# Minibinder mutations against a transposase zinc-ribbon protein

The target is a transposase zinc-ribbon domain-containing protein from Eubacteriales, possibly just one domain of it.

Target sequence: MDTAEMVVDLNELDQDAVIECPYCHKGKTYSYGARGKESCSCYNCKRLVLWDFDRMKAYKARAKKFVR

Starting binder, 91 residues: SHVMRELREILRQARHTLKNAFDISDEQRRIAKELIDNIEFVLKEGLSKEVLKEAIERASEIAKRLRRAGAELMINLGVLFYKTIKKAYNQ

Predicted structure:
């Protein structure tokens, strides 16, 4: 079955994680079936975080775009 | 109110994410601005059934477009917003 053509009922998406900032433990990101990783600073403490939706965890991060 | 406080929090996170997420595409940015506009609309107009009904429709469309564009942090905020106002509408 081609999942790209599935009808997504937003009422049926469950929150599968609440992921806390690893620095302040107050900044939170909610996941509704998210996958992959995204870098964004924490809303609360402004420090750079890697939000890992595959592991349902957030990691302290360095500036990703300049590492390589 | 409790709902309004929740919506202000979602708005702050959406604005922060749009400003600070790495590798966000022009398309993702445009759709994220639509989400922000919809949240602002509810905060300005209030929680009447008419306002919420219109905002719910927009939120569903925006979340689908965000999903297709692959902006995961914004998708999560879009779904959170949708569920928040849908719950308010049903009360």
């Amino acid at each position: 079955m081609d999942t790209a053509e599935m009808v997504v009922d937003l009422n049926e998406l469950d929150q599968d994680a609440v992921i806390e900032c690893p620095y302040c433990h107050k900044g939170k990101t909610y996941s509704y079936g998210a996958r992959g990783k995204e870098s964004c600073s924490c809303y609360n403490c402004k420090r750079l975080v890697l939000w890992d939706f595959d592991r349902m965890k957030a990691y302290k991060a360095r500036a990703k775009k300049f590492v390589r | 109110s409790h709902v309004m406080r929740e919506l202000r929090e979602i708005l702050r996170q959406a604005r922060h994410t749009l400003k600070n997420a790495f590798d966000i595409s022009d398309e993702q940015r445009r759709i994220a601005k639509e989400l922000i506009d919809n949240i602002e609309f509810v905060l300005k107009e209030g929680l009447s059934k008419e306002v919420l009904k219109e905002a719910i429709e927009r939120a569903s469309e925006i979340a689908k477009r965000l999903r297709r564009a692959g902006a995961e942090l914004m998708i999560n905020l879009g779904v959170l917003f949708y569920k928040t106002i849908k719950k308010a509408y049903n009360q």

The binder's helix 1 and the following loop lie along target residues S39 to Y43. Helix 4 covers the target's Y30 to A34 stretch, along with its N11, E38, W51 and F53, while helix 3 sits beside target L10. All structures and binding effects here are computed rather than measured, so they may be mistaken.

Each mutant is built on the best design so far, the incumbent, and compared with it. Mutations are always in the binder.

## 1. N20Y

N20Y leaves the modelled interface essentially unchanged. This helix 1 asparagine only grazes target S39, C40 and S41, and tyrosine does no more, so the ring appears to add bulk without finding a surface to cover. Elsewhere, binder K83 loses a hydrogen bond to the backbone of target N11. The starting design remains the incumbent.

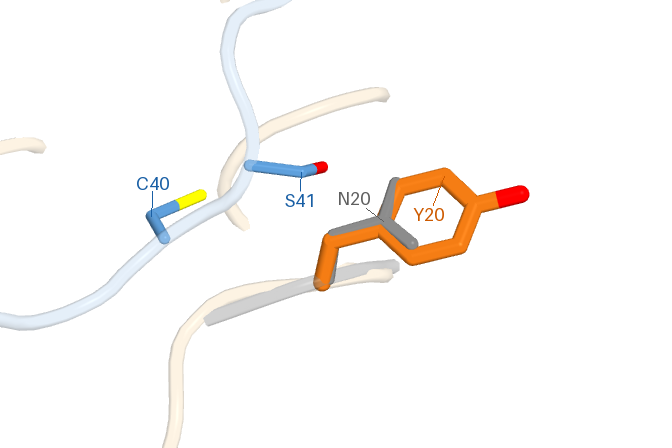
N20Y beside target C40 and S41, with the old side chain in gray, the new one in orange and target residues in blue. Each close-up shows one of several predicted models, with close polar atoms joined by dashes; the discussion ignores those that don't recur across predictions.

## 2. E72Y + I75F

With E72Y + I75F, the modelled interface improves. Both sit on helix 4. Y72 keeps the glutamate's contacts with target A34 and F53 and its backbone hydrogen bond to target E38, and also reaches target R35. I75 has no consistent partner, whereas F75 rests against target Y32.

The rings plausibly bury enough surface to outweigh the lost hydrogen bonds from binder R67 and K83 to the backbone of target Y32 and N11, respectively. Neither mutation can be credited separately, and both go into the new incumbent.

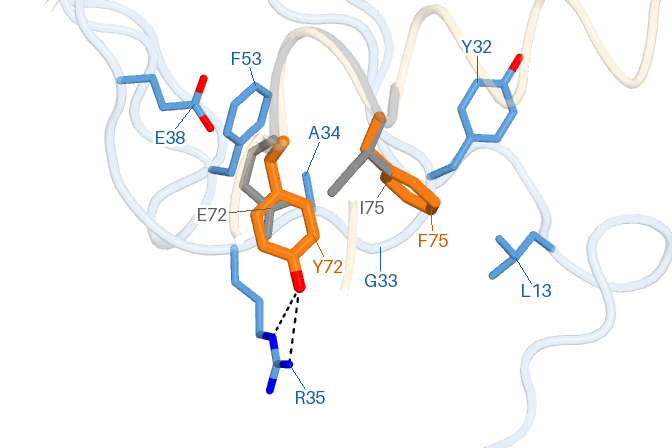
E72Y + I75F with target L13, Y32, A34, R35, E38 and F53.

## 3. L73K

L73K is computed to be unfavorable. The leucine, on helix 4, nestles among target T29, E38, W51 and F53, and its backbone hydrogen-bonds to that glutamate. The mutant cannot be placed reliably on the target, so its contacts are unknown. A likely problem is the cost of stripping water from a charged amine to fit it beside aromatic rings. L73 stays.

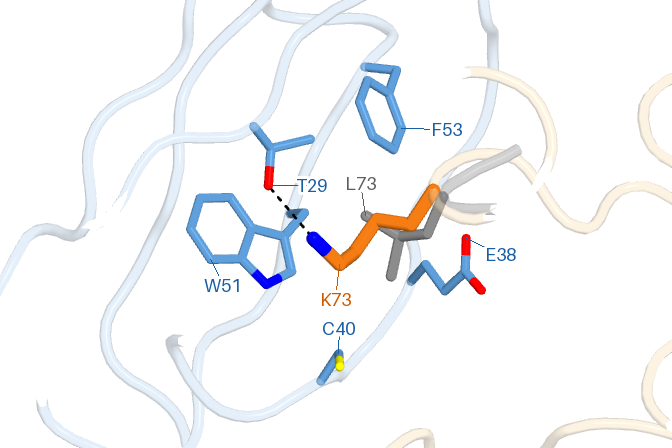
L73K among target T29, E38, C40, W51 and F53.

## 4. N76W

The modelled interface deteriorates with N76W. From helix 4, the asparagine hydrogen-bonds to the backbone of target Y30 and Y32. Tryptophan lies against target T29, Y30 and Y32 but makes neither bond, suggesting that this exposed backbone is better served by a small amide than by a large ring.

Binder K83 also comes off target Y32, while binder E9 gains a hydrogen bond to target Y43. The incumbent keeps N76.

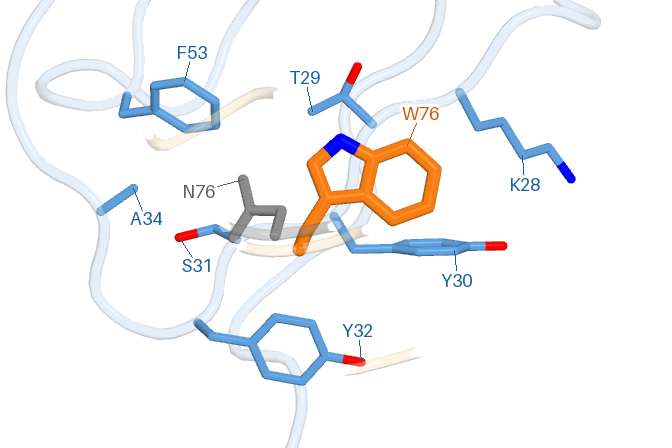
N76W beside target T29, Y30, S31 and Y32.

## 5. F22P + A59I

F22P + A59I is computed to be roughly neutral. In the loop, P22 retains the phenylalanine's contacts with target S39 and L48, but the main-chain hydrogen bond with that serine disappears, consistent with proline's lack of an NH. On helix 3, position 59 only brushes target L10 with either side chain.

Binder N20 gains a main-chain bond with target S41 and binder F75 reaches target L13, while binder H16 leaves target K46. These shifts may cancel out. Neither mutation is kept.

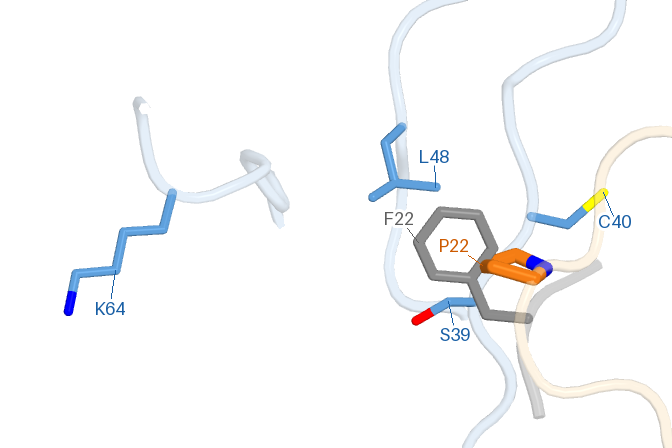
F22P with target S39, C40, L48 and K64.

## 6. H16M

H16M makes the modelled interface deteriorate sharply. This helix 1 histidine hydrogen-bonds to both the backbone and the side chain of target S41, while fitting against target C42, Y43 and K46. The mutant yields no trustworthy bound structure. Methionine is flexible and a poor hydrogen-bonding partner, so losing the polar ring is a reasonable explanation. H16 is retained.

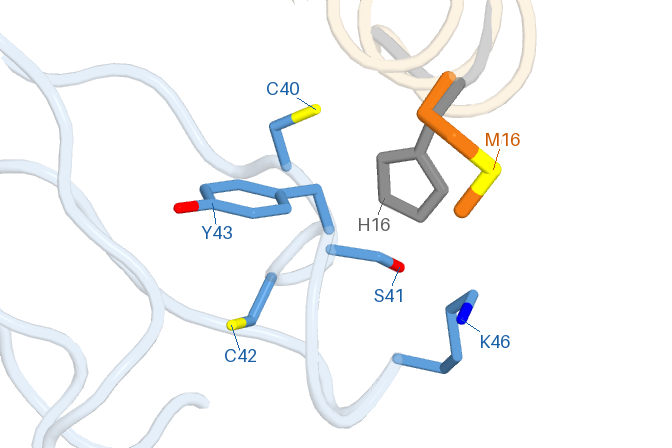
H16M next to target S41, C42, Y43 and K46.

## 7. K64N

K64N is computed to be strongly favorable. The helix 3 lysine only skims target V7 and V8, but asparagine settles against both and hydrogen-bonds to the backbone of target V8. Its short, neutral amide seems well matched to a backbone group flanked by nonpolar side chains.

Binder R68 also picks up target E5, and binder F75 picks up target L13. This mutant becomes the incumbent, carrying K64N + E72Y + I75F.

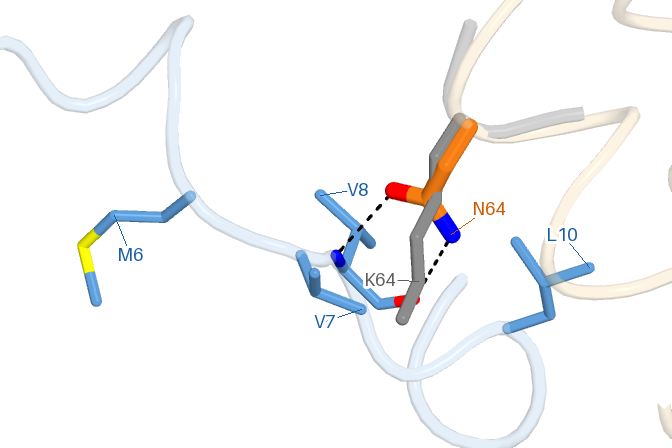
K64N alongside target M6, V7, V8 and L10.

## 8. H16F + N64W

Under H16F + N64W, the modelled interface deteriorates greatly. F16 occupies the histidine's site but cannot form its hydrogen bonds to target S41. W64 touches target V8 and L10, giving up target V7 and the backbone bond.

The binder's A21, F22 and R67 also lose contact with target C40, L48 and V8, respectively, although binder K83 regains its bond to target N11. Both mutations trade hydrogen bonding for bulk, and either could be responsible. The incumbent stands.

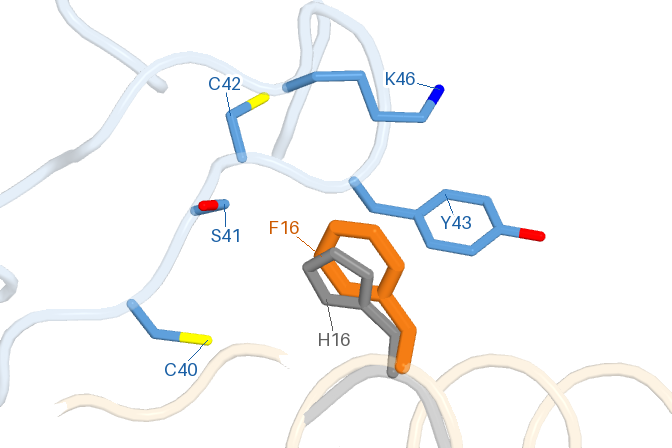
H16F with target S41, C42, Y43 and K46.

## 9. R67I

R67I is computed to be highly unfavorable. Arginine reaches from helix 3 to target V8, whereas isoleucine contacts target A34 instead. Binder F22 and R68 lose target L48 and E5, respectively, while binder Y72 gains target G36. A short, branched side chain may be unable to replace arginine's reach and polar tip near the target's N-terminal segment. R67 stays.

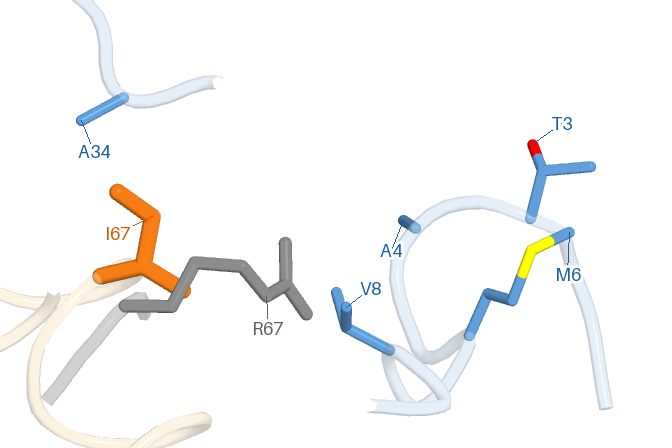
R67I with target T3, A4, M6, V8 and A34.

## 10. Y72E + Y82G

The modelled interface deteriorates with Y72E + Y82G. The restored glutamate keeps the tyrosine's partners and adds a hydrogen bond to the backbone of target R35. Farther along helix 4, glycine removes Y82's packing against target L10 and N11 and its hydrogen bond to the latter.

Among other shifts, binder A63 and N64 lose target L10 and V7, respectively. The missing ring and glycine's low helix propensity make Y82G a plausible cause, but the pair does not isolate it. Both tyrosines are kept.

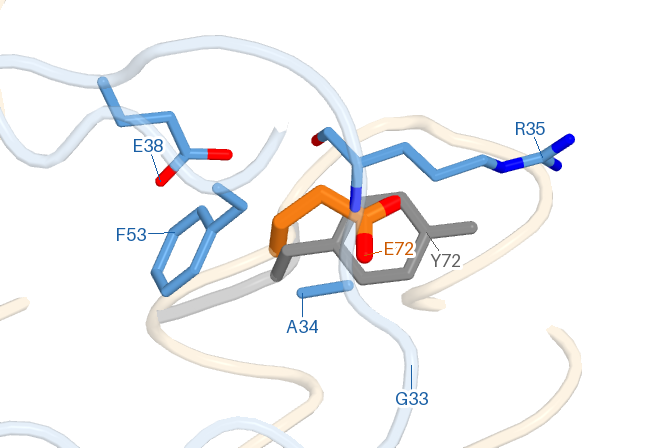
Y72E near target A34, R35, E38 and F53.

## 11. R67K

For R67K, the computed effect is strongly unfavorable. Lysine preserves both the positive charge and the contact with target V8, though binder F22 and F75 slip off target L48 and L13, respectively. The contacts at position 67 do not explain so large a drop. Arginine's flat guanidinium group, which can donate hydrogen bonds over a wider span, may matter more than charge alone. The incumbent is unchanged.

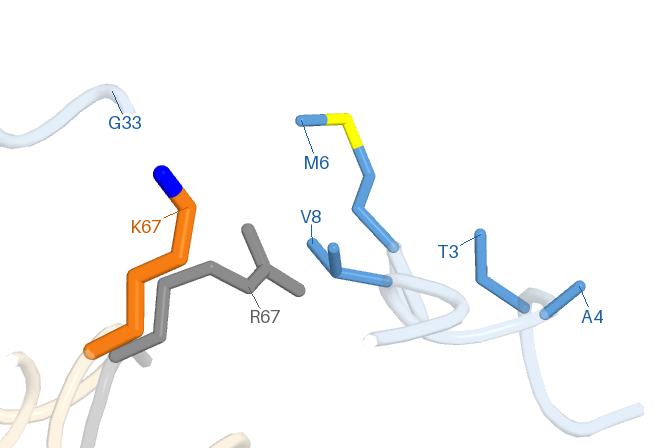
R67K with target T3, A4, M6, V8 and G33.

## 12. R67V

R67V causes the modelled interface to deteriorate steeply. Valine hardly reaches target V8, and binder A21, F22 and R68 lose their packing against target C40, L48 and E5, respectively. Gains such as a hydrogen bond from binder R68 to the backbone of target M6 evidently do not compensate. As with isoleucine and lysine, the missing guanidinium is a possible reason, and arginine remains.

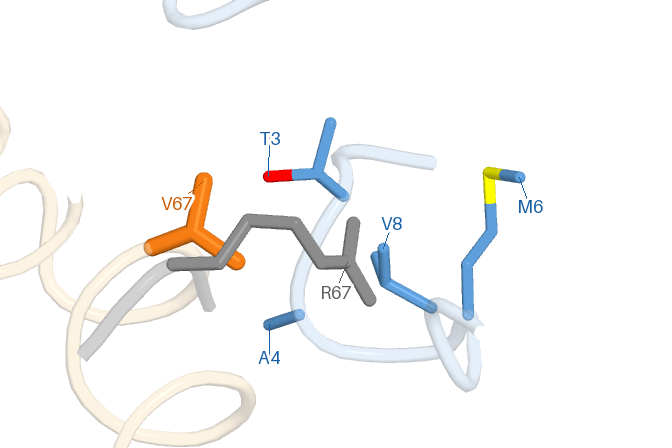
R67V beside target T3, A4, M6 and V8.

## 13. N64Q

N64Q is computed to be unfavorable. Like asparagine, glutamine touches target V7 and V8 and bonds to the latter's backbone. The only loss is between binder R68 and target E5, so the contacts explain little. The extra methylene may make the same bond costlier to hold in place. N64 is retained.

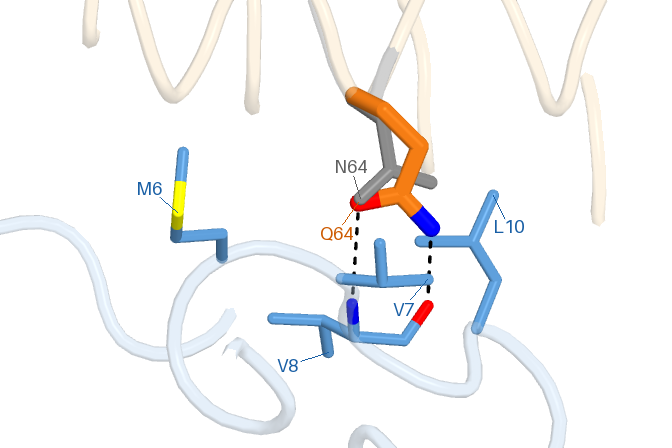
N64Q alongside target M6, V7, V8 and L10.

## 14. R67V + R68S

Together, R67V + R68S are computed to be very unfavorable. Valine again makes only glancing contact with target V8, and serine gives up R68's contact with target E5. Binder Y72 gains some packing, but binder F22 and F75 lose target L48 and Y32, respectively. R67V alone already produces a large drop, so this shows only that R68S does not rescue it. Both arginines stay.

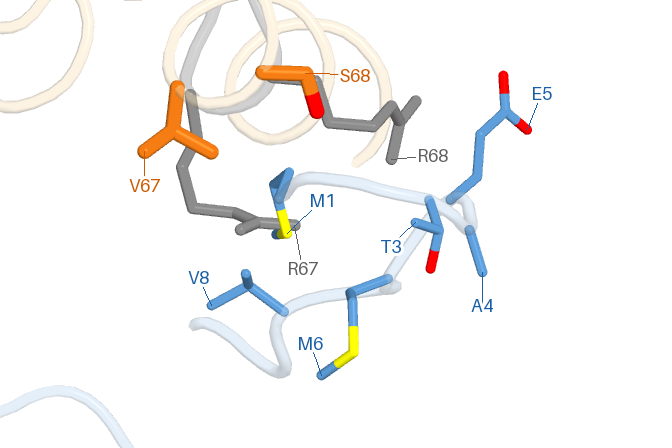
R67V + R68S with target T3, A4, E5, M6 and V8.

## 15. K86S

K86S makes little difference to the modelled interface. The lysine, late in helix 4, hydrogen-bonds to target N11, while serine has no lasting partner. A bond from a flexible side chain at the rim may be worth little because water competes for it. The incumbent keeps K86.

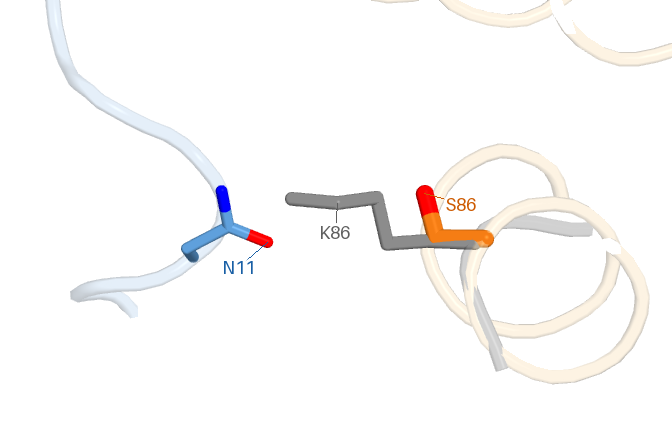
K86S near target N11.

## 16. I24Y

With I24Y, the modelled interface improves. The loop isoleucine makes no persistent contact, but tyrosine lies against target E38 and hydrogen-bonds to it. A long ring tipped with a hydroxyl donor suits a carboxylate, which probably explains the gain.

In exchange, binder F22 loses its main-chain bond with target S39, and binder N64 and R68 lose packing against target V8 and E5, respectively. I24Y is carried forward.

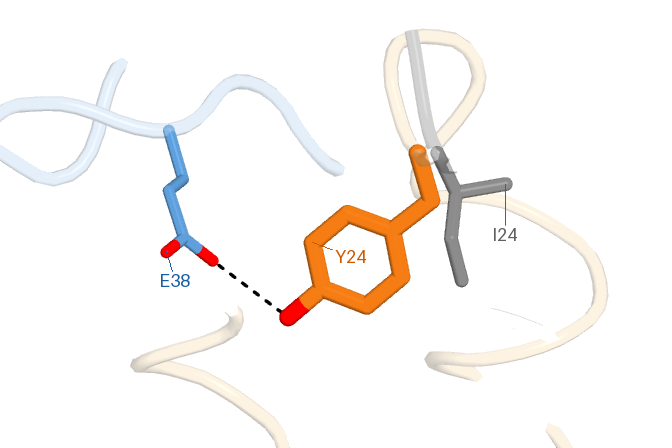
I24Y beside target E38.

## The overall best design and what the target wants

The final incumbent carries I24Y + K64N + E72Y + I75F. Its interface is confidently modelled and is computed to be far more favorable than the starting one.

Final sequence: SHVMRELREILRQARHTLKNAFDYSDEQRRIAKELIDNIEFVLKEGLSKEVLKEAIERASEIANRLRRAGAYLMFNLGVLFYKTIKKAYNQ

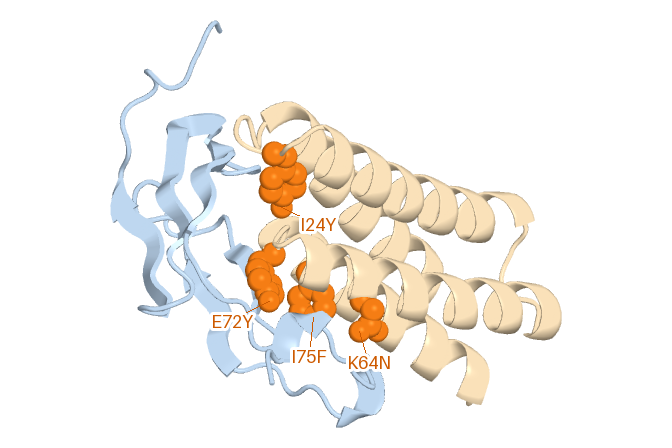
The whole final complex, with the target in pale blue, the binder in pale orange and side chains that differ from the start as orange spheres.

The predictions favor polar side chains that fit the target's exposed backbone. Binder H16 bonds to target S41, binder N64 to target V8, and binder N76 to target Y30 and Y32. In the final model, binder R67 bonds to the backbone of target T3, A4 and M6, which may explain why none of its tested replacements matches it.

Around these, the predictions favor leucine at binder position 73 against target W51 and F53, and tyrosine at 24 against target E38. They also support aromatic rings at binder positions 72, 75 and 82, facing target R35, Y32 and N11, respectively, though that evidence comes only from paired mutations.

In the binder, the models argue against lysine at 73, nonpolar residues at 16, tryptophan at 76, longer side chains at 64, and isoleucine, valine or lysine at 67. The changes tested at 20, 86, and 22 together with 59 have little predicted effect on binding.